Editing a nanobody against a YceI-like protein

The target is a lipid/polyisoprenoid-binding YceI-like domain-containing protein from Actinomycetes.

Target sequence: MDLKGEWAIVAHTPKGDFDWKLSMEPDGDSFTGTLDLVESKVALEEGRVEGNRLSWKSTLVVPRKLRFSGNATIEGDEIFGEIRMGAFGVRSFGGRRVATEPAG

Starting nanobody, numbered sequentially along its chain: QVQLQESGGGLVQAGGSLRLSCAASGSISRINIMGWYRQAPGKQRELVAHSKSDGSTKYADSVKGRFTISRDNAKNTVYLQMNSLKPEDTAVYYCNAEVYYQLLGDINYWGQGTQVTVSS

A model of the two together, with the target as the first chain:
Amino acid sequence: MDLKGEWAIVAHTPKGDFDWKLSMEPDGDSFTGTLDLVESKVALEEGRVEGNRLSWKSTLVVPRKLRFSGNATIEGDEIFGEIRMGAFGVRSFGGRRVATEPAG
Amino acid sequence: QVQLQESGGGLVQAGGSLRLSCAASGSISRINIMGWYRQAPGKQRELVAHSKSDGSTKYADSVKGRFTISRDNAKNTVYLQMNSLKPEDTAVYYCNAEVYYQLLGDINYWGQGTQVTVSS
């Protein structure tokens, strides 16, 4: 399973779908990266890989502080997952790897 | 964070007019509702008027026909034109905005308020 790169994902919210970008850099059974919501960009912390499954934590700062978790499954160039925010609920998402840029 | 900046309050004679403005700034996602509430001494805060992003409006019965709300979505600004003012309109007027965030949902923001005083 290859998680490296950028993933264009669509998040489903009660008021419609939103385009996000998920960027990941593997390091063994762990990874780092960012989740770009346009209205905010957060780091992927405590990233762990188990088979084709991922988990991480992030902290939103704007508009308010919120620690939340993410999980996803990767199958080839497709990704599906959820963001879990406790009392603020769950946001599901799905998407695909962005076509590779030249080596950079 | 969203910040709301009110302006246009002041002292006016009964029968006069004032125009309130409120501009929203900061990390703004989608603003669903912008509006005005007021609170007179010893009373609870009450809705005066609001405007939704689809252009629909709502007014308190006590101000219908005298007050007009309008909204400039490009500037994230709401206005309240207050005509035929009465002493009973004397209150602190608060701007309100309901902003939708993709993770946190709807969050309401309030301005600091602007005093409107209508003298007889």
């Amino acid at each position: 399973m290859d998680l490296k790169g950028e993933w264009a994902i669509v998040a489903h919210t009660p008021k419609g779908d939103f385009d996000w970008k998920l960027s990941m850099e593997p390091d063994g059974d762990s990874f780092t990266g960012t989740l770009d919501l346009v209205e905010s960009k957060v780091a992927l912390e405590e990233g762990r890989v188990e088979g084709n499954r991922l988990s991480w934590k992030s902290t939103l700062v704007v508009p308010r502080k919120l620690r939340f978790s993410g999980n996803a499954t990767i199958e080839g160039d497709e990704i599906f997952g959820e963001i879990r925010m406790g009392a603020f609920g769950v946001r599901s998402f799905g998407g695909r790897r962005v076509a590779t840029e030249p080596a950079g | 964070q969203v910040q709301l900046q009110e302006s246009g309050g002041g002292l006016v004679q009964a029968g006069g007019s004032l125009r309130l403005s409120c501009a929203a700034s900061g990390s703004i996602s989608r603003i669903n509702i912008m509006g005005w509430y007021r609170q007179a001494p010893g009373k609870q805060r009450e809705l005066v008027a609001h405007s939704k992003s689809d252009g629909s409006t709502k007014y308190a019965d006590s101000v219908k026909g005298r007050f007009t709300i309008s909204r400039d979505n490009a500037k994230n600004t709401v206005y309240l034109q207050m005509n035929s003012l009465k002493p009973e309109d004397t209150a602190v007027y608060y701007c309100n905005a309901e902003v939708y965030y993709q993770l946190l949902g709807d969050i309401n923001y309030w301005g600091q308020g602007t005093q409107v005083t209508v003298s007889s």

Nothing here was measured in an experiment; all structures and binding effects are computational predictions.

In the first round, does Asp106→Gln help or hurt? It hurts predicted binding. In the binder's CDR3 loop, Asp106 forms a salt bridge with target Lys15. Glutamine has no charge to offer the lysine, which may explain the loss, though the variant cannot be placed reliably on the target. The starting design remains the reference, the best so far, on which the next edit is made.

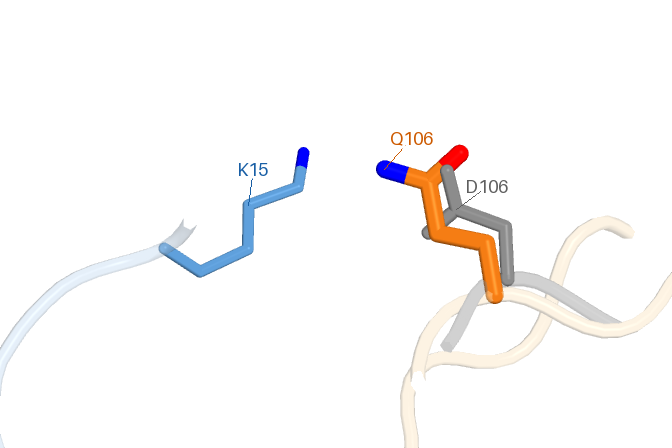
Asp106→Gln beside target Lys15, with the old side chain gray, the new one orange and target residues blue. These views use one predicted model apiece and draw its polar contacts as dashes; some don't hold up in repeat predictions, and the text doesn't count them.

Weaker or stronger: the binder with Tyr101→Asn + Gln102→Trp + Gly105→Tyr? Much weaker, by prediction. In CDR3, Tyr101 rests on target Pro63, Gly105 grazes target Arg91, and Gln102 hydrogen-bonds to the target's Trp20, Leu37, Glu39 and Arg91. Tryptophan cannot reproduce glutamine's side-chain bonding, and tyrosine needs much more room than glycine. With no dependable model of the complex, the blame cannot be divided.

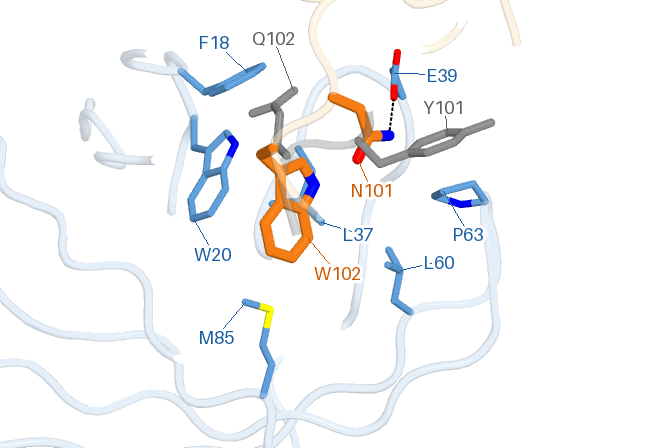
Gln102→Trp and Tyr101→Asn near target Phe18, Trp20, Glu39 and Pro63.

After Tyr100→Arg + Leu104→Ile + Asp106→Asn, how well does this binder bind? Probably less well than before. CDR3's Tyr100 hydrogen-bonds to target Thr13 and lies against Lys15 and Phe18, while binder Leu104 fills a patch of target Leu60, Pro63, Leu66 and Phe88. The new arrangement is uncertain, but removing a negative charge and adding a positive one near target Lys15 is a plausible cost.

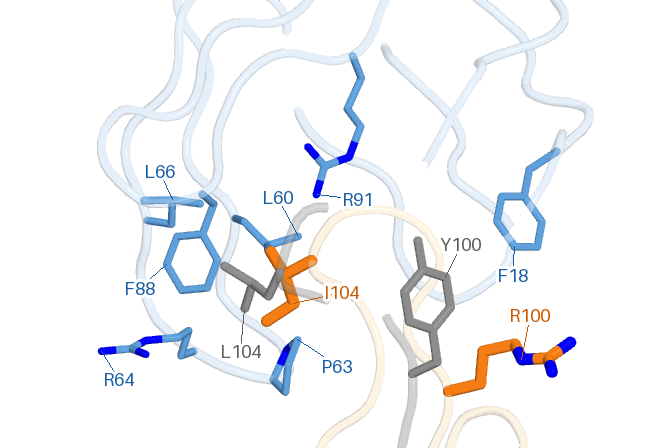
Leu104→Ile and Tyr100→Arg near target Phe18, Leu60, Pro63 and Phe88.

What does Asp106→Gly do to the strength of the complex? It weakens it in the prediction, and leaves the binder's position uncertain. Glycine removes the side chain that pairs with target Lys15. Since glutamine also falls short here, the aspartate's charge seems to be what matters.

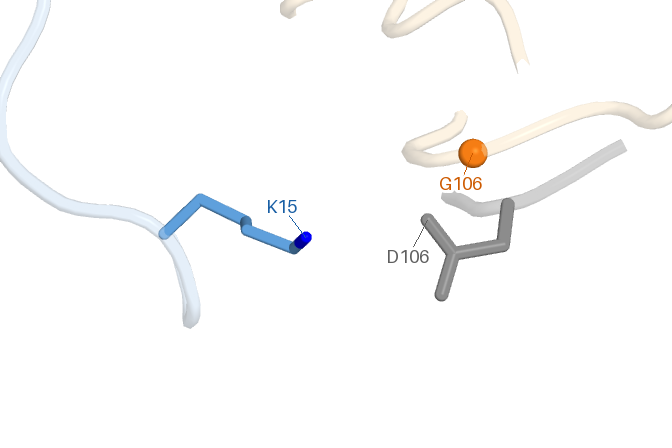
Asp106→Gly beside target Lys15.

Does the Ser27→Asp + Tyr101→Leu + Leu103→Met variant bind more tightly than the reference? No; predicted binding is far weaker. Ser27, in CDR1, only brushes target Val62, but CDR3's Leu103 nestles among the target's Trp20, Leu37, Leu60, Phe68 and Met85. Methionine may fit that hydrophobic pocket less well, though the new charge or the loss of the ring on target Pro63 could also be responsible. No reliable placement emerges to settle it.

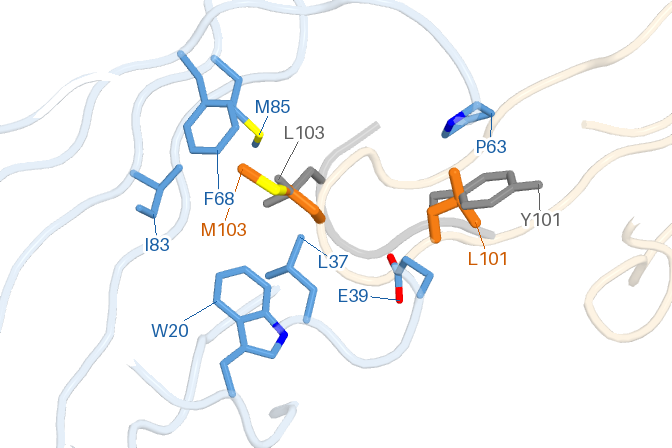
Leu103→Met and Tyr101→Leu near target Trp20, Leu37, Pro63, Phe68 and Met85.

Does Leu104→Thr + Ile107→Tyr help or hurt? It helps predicted binding, and the pair enters the reference. The smaller Thr104 gives up target Leu60, Pro63 and Leu66, keeps Phe88 and picks up Arg64. Further along CDR3, Tyr107 meets target Pro63, where isoleucine met Arg64, and binder Ser27 settles against target Val62. Aromatic rings sit well on proline, so the two edits may complement each other, but neither is tested alone.

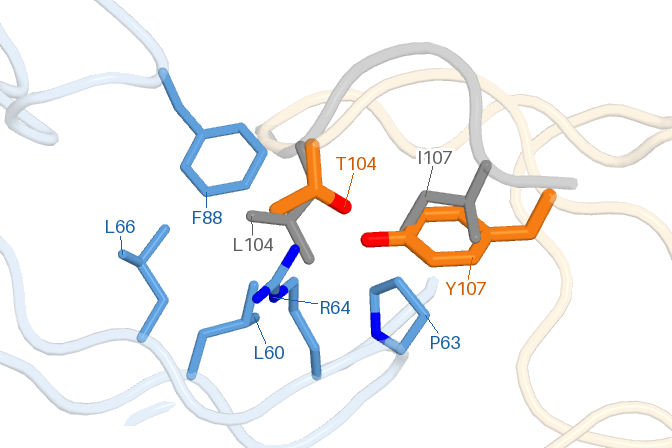
Leu104→Thr and Ile107→Tyr with target Leu60, Pro63, Arg64, Leu66 and Phe88.

Weaker or stronger: the binder with Tyr100→Ile? Weaker, as modelled. Isoleucine still touches target Lys15 but loses the hydrogen bond to Thr13 and the contact with Phe18. Nearby, binder Gln102 loses its backbone bond to target Arg91. Tyrosine's ring and hydroxyl apparently do work that a shorter aliphatic side chain cannot.

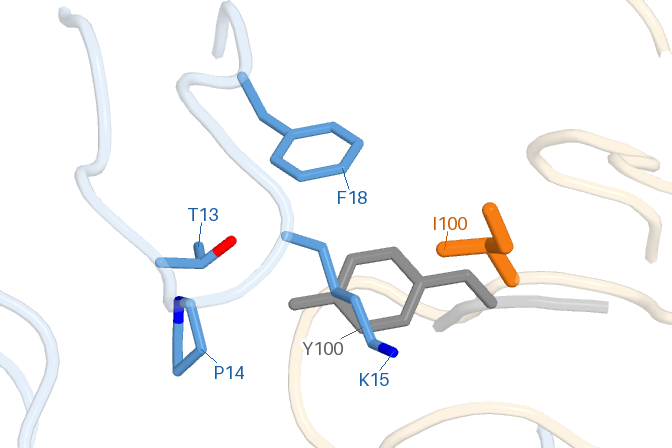
Tyr100→Ile with target Thr13, Pro14, Lys15 and Phe18.

After Leu103→His, how well does this binder bind? Probably far less well than before, and no trustworthy bound arrangement is found. This single edit puts a polar ring where leucine sits among the target's aromatic and aliphatic side chains. That pocket likely offers histidine's nitrogens little to pair with.

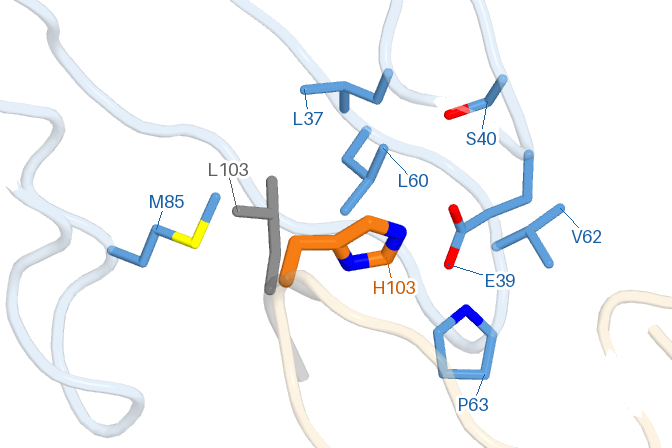
Leu103→His near target Leu37, Glu39, Leu60 and Met85.

What does Ser27→Leu do to the strength of the complex? It is predicted to strengthen it, so Leu27 joins the reference. Serine touches target Val62, whereas leucine lies along target Glu39, and binder Ser29 shifts its close contact from that glutamate to target Phe18. A larger nonpolar side chain may bury more surface, though this exchange of contacts does not clearly explain the gain.

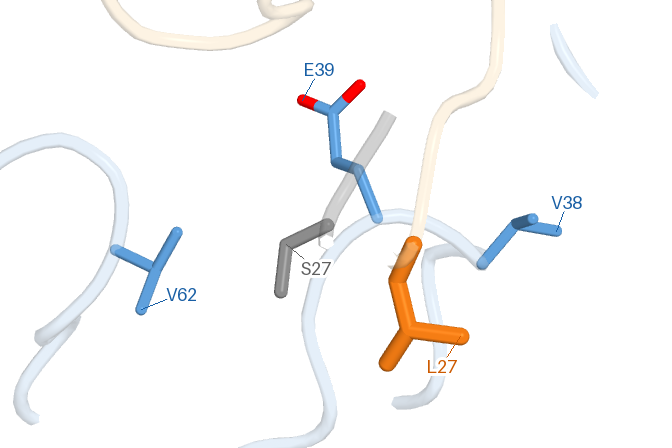
Ser27→Leu with target Val38, Glu39 and Val62.

Does the Gln102→Pro variant bind more tightly than the reference? No; binding is expected to be weaker. Proline sits against target Phe18 and Trp20 and keeps the backbone bond to Arg91, but has neither a side-chain amide nor a backbone NH to bond with target Trp20, Leu37 and Glu39. In CDR1, Ser29 also loses its hold on target Phe18 and Glu39. A new salt bridge from binder Arg30 to target Glu39 seems not to compensate.

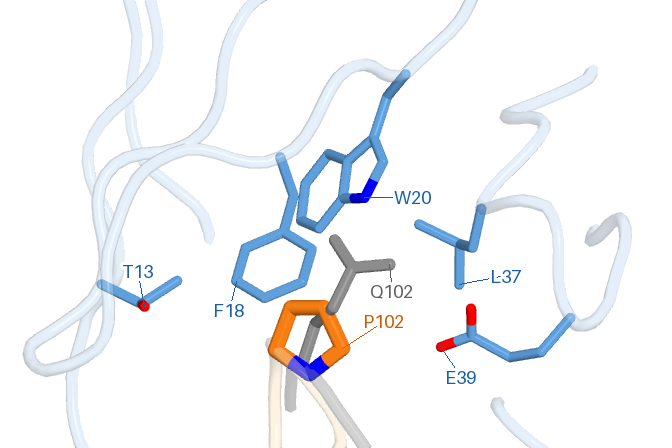
Gln102→Pro with target Phe18, Trp20, Leu37 and Glu39.

Does Tyr100→Gly help or hurt? It hurts badly in the prediction. Glycine only skims target Lys15 and Glu39, with the links to Thr13 and Phe18 gone. CDR1 changes too: Leu27 leaves target Glu39, and Arg30 loses a hydrogen bond to the backbone of target Lys15. With tyrosine, isoleucine and glycine faring progressively worse, filling this space appears important.

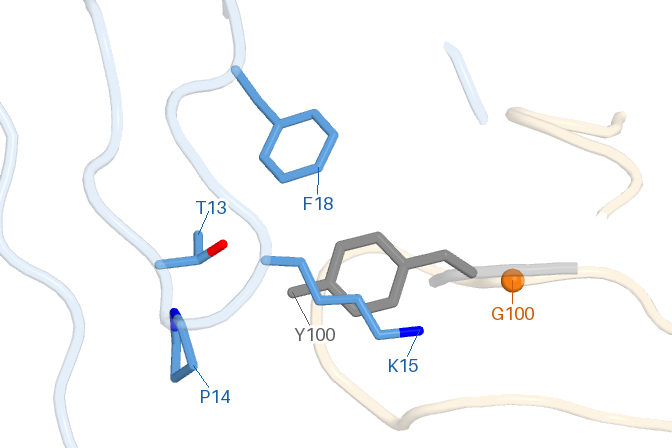
Tyr100→Gly with target Thr13, Pro14, Lys15 and Phe18.

Weaker or stronger: the binder with Tyr100→Phe + Tyr101→Trp + Thr104→Glu? Much weaker, according to the calculation. Phe100 keeps the ring contacts but cannot hydrogen-bond to target Thr13, and Trp101 touches target Glu39 and Pro63 just as tyrosine does. Glu104 puts a charge among the nonpolar target residues Leu60, Pro63, Leu66 and Phe88, which is usually costly. CDR1 loses contacts as well, so no single cause can be assigned.

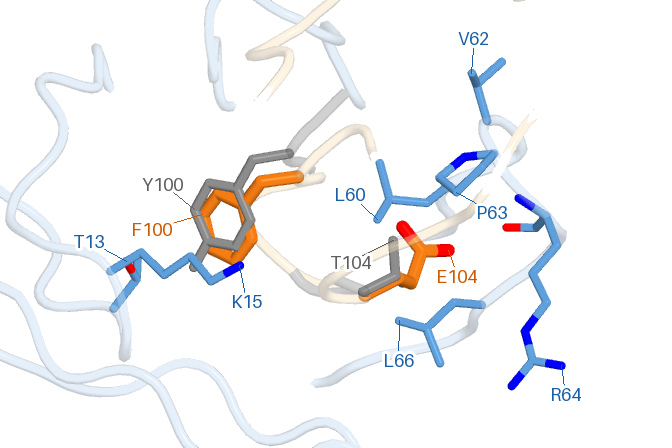
Thr104→Glu and Tyr100→Phe near target Thr13, Lys15, Leu60, Pro63 and Leu66.

After Leu27→Ser + Asn32→Asp + Gln102→Pro, how well does this binder bind? Probably better than before, and it becomes the reference. Ser27 returns to target Val62, and Pro102 again trades hydrogen bonds for a seat against target Phe18 and Trp20. In CDR1, Asp32 forms a salt bridge with target Lys15, which asparagine scarcely reached. Proline alone hurt and serine undoes an earlier gain, so the new charge is a tempting explanation, but it is not isolated and the edits may depend on one another.

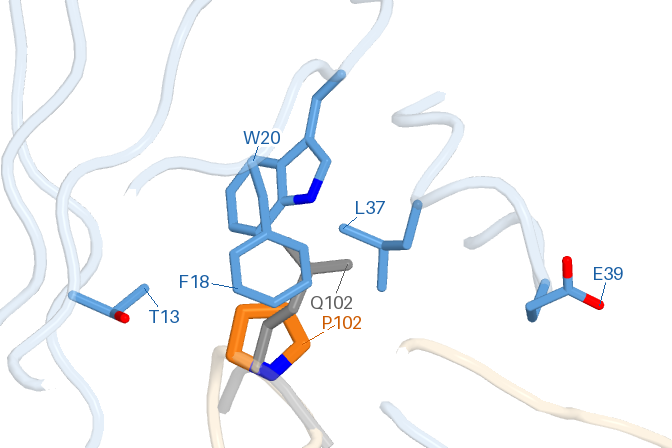
Gln102→Pro with target Thr13, Phe18, Trp20 and Glu39.

What does Ile28→Met + Ser29→Lys + Pro102→Asn do to the strength of the complex? It weakens it greatly in the model. In CDR1, Met28 loses isoleucine's faint touch on target Glu39, while Lys29 lies against target Val38 and Glu39 without a salt bridge. Asn102 keeps proline's contacts and adds hydrogen bonds to target Glu39. Binder Arg30 loses its bond to the backbone of target Lys15, but the contacts hardly account for so large a drop.

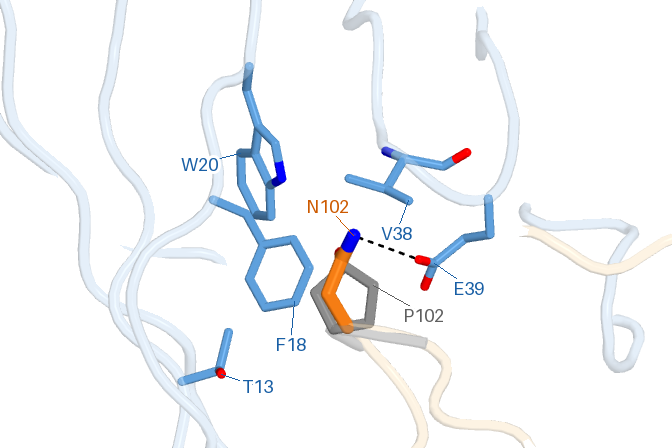
Pro102→Asn with target Phe18, Trp20, Val38 and Glu39.

Does the Pro102→Gln + Thr104→Ile + Tyr107→Leu variant bind more tightly than the reference? No; computed binding is much weaker. Gln102 regains hydrogen bonds to target Trp20, Leu37 and Glu39, and Ile104 spreads over target Leu60, Pro63, Leu66 and Phe88. Leu107 keeps target Pro63 but loses Arg64, which tyrosine now also reaches, and binder Arg30 leaves target Phe18. The lost ring may matter, but the richer contacts elsewhere leave the result largely unexplained.

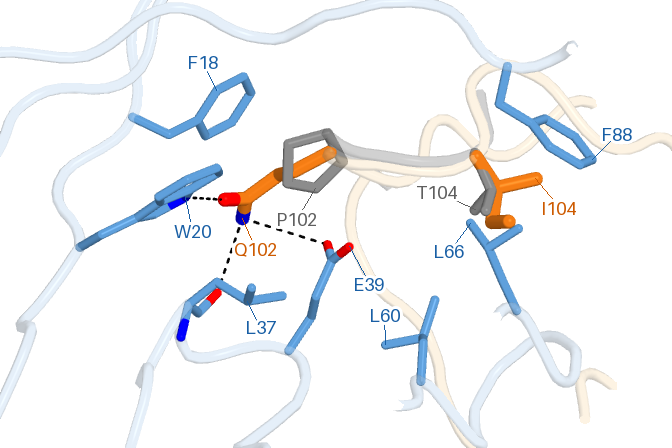
Pro102→Gln and Thr104→Ile with target Trp20, Glu39, Leu60, Leu66 and Phe88.

Does Ile28→Ala + Asp32→Ser + Thr104→Trp help or hurt? It hurts predicted binding. Neither Ala28 nor Ser32 keeps steady contact, so position 32's salt bridge to target Lys15 is gone. Trp104 covers target Pro63, Arg64, Leu66 and Phe88, while binder Arg30 swaps target Lys15 and Phe18 for a salt bridge with Glu39. The result fits a role for Asp32, though tryptophan's bulk could also contribute.

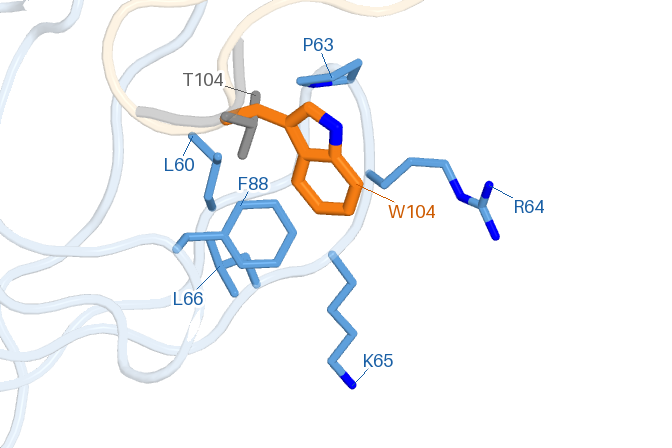
Thr104→Trp with target Pro63, Arg64, Leu66 and Phe88.

The best design overall comes from round 13 and differs from the start by Asn32→Asp + Gln102→Pro + Leu104→Thr + Ile107→Tyr. It is predicted to bind far better than the starting nanobody, with moderate confidence in the modelled interface.

Final sequence: QVQLQESGGGLVQAGGSLRLSCAASGSISRIDIMGWYRQAPGKQRELVAHSKSDGSTKYADSVKGRFTISRDNAKNTVYLQMNSLKPEDTAVYYCNAEVYYPLTGDYNYWGQGTQVTVSS

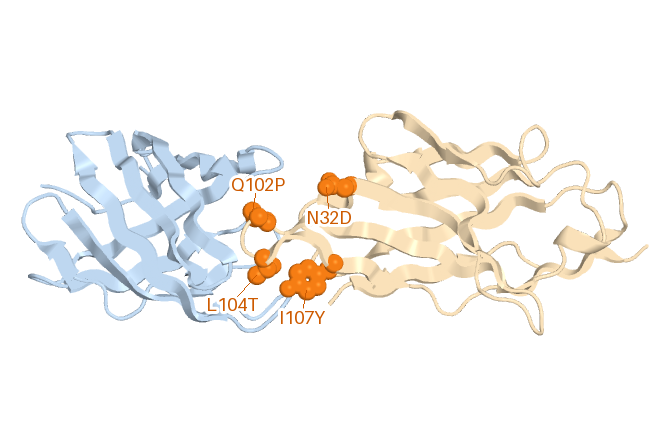
The whole final complex, with the target pale blue, the binder pale orange and side chains that differ from the start as orange spheres.

What does this target want from a binder? The predictions favor an interface carried by CDR3, with leucine at 103 in the pocket of target Trp20, Leu60, Phe68 and Met85, and tyrosine at 100 spanning target Thr13, Lys15 and Phe18. They favor negative charge beside target Lys15, from Asp106 and, less certainly, Asp32 in CDR1.

Around target Pro63, Arg64 and Phe88, the favored combination is tyrosines at binder positions 101 and 107 with a small threonine at 104, although these are only ever changed alongside other edits. Context matters elsewhere: proline at 102 loses to glutamine as a lone edit yet belongs to the best design, and leucine at 27 helps alone yet is absent from it.

The predictions argue against a polar ring at 103, a smaller nonaromatic residue at 100 and a neutral one at 106. Designs with larger or charged side chains in place of Thr104 also fare worse despite touching more of the target, so extra contacts alone are a poor guide.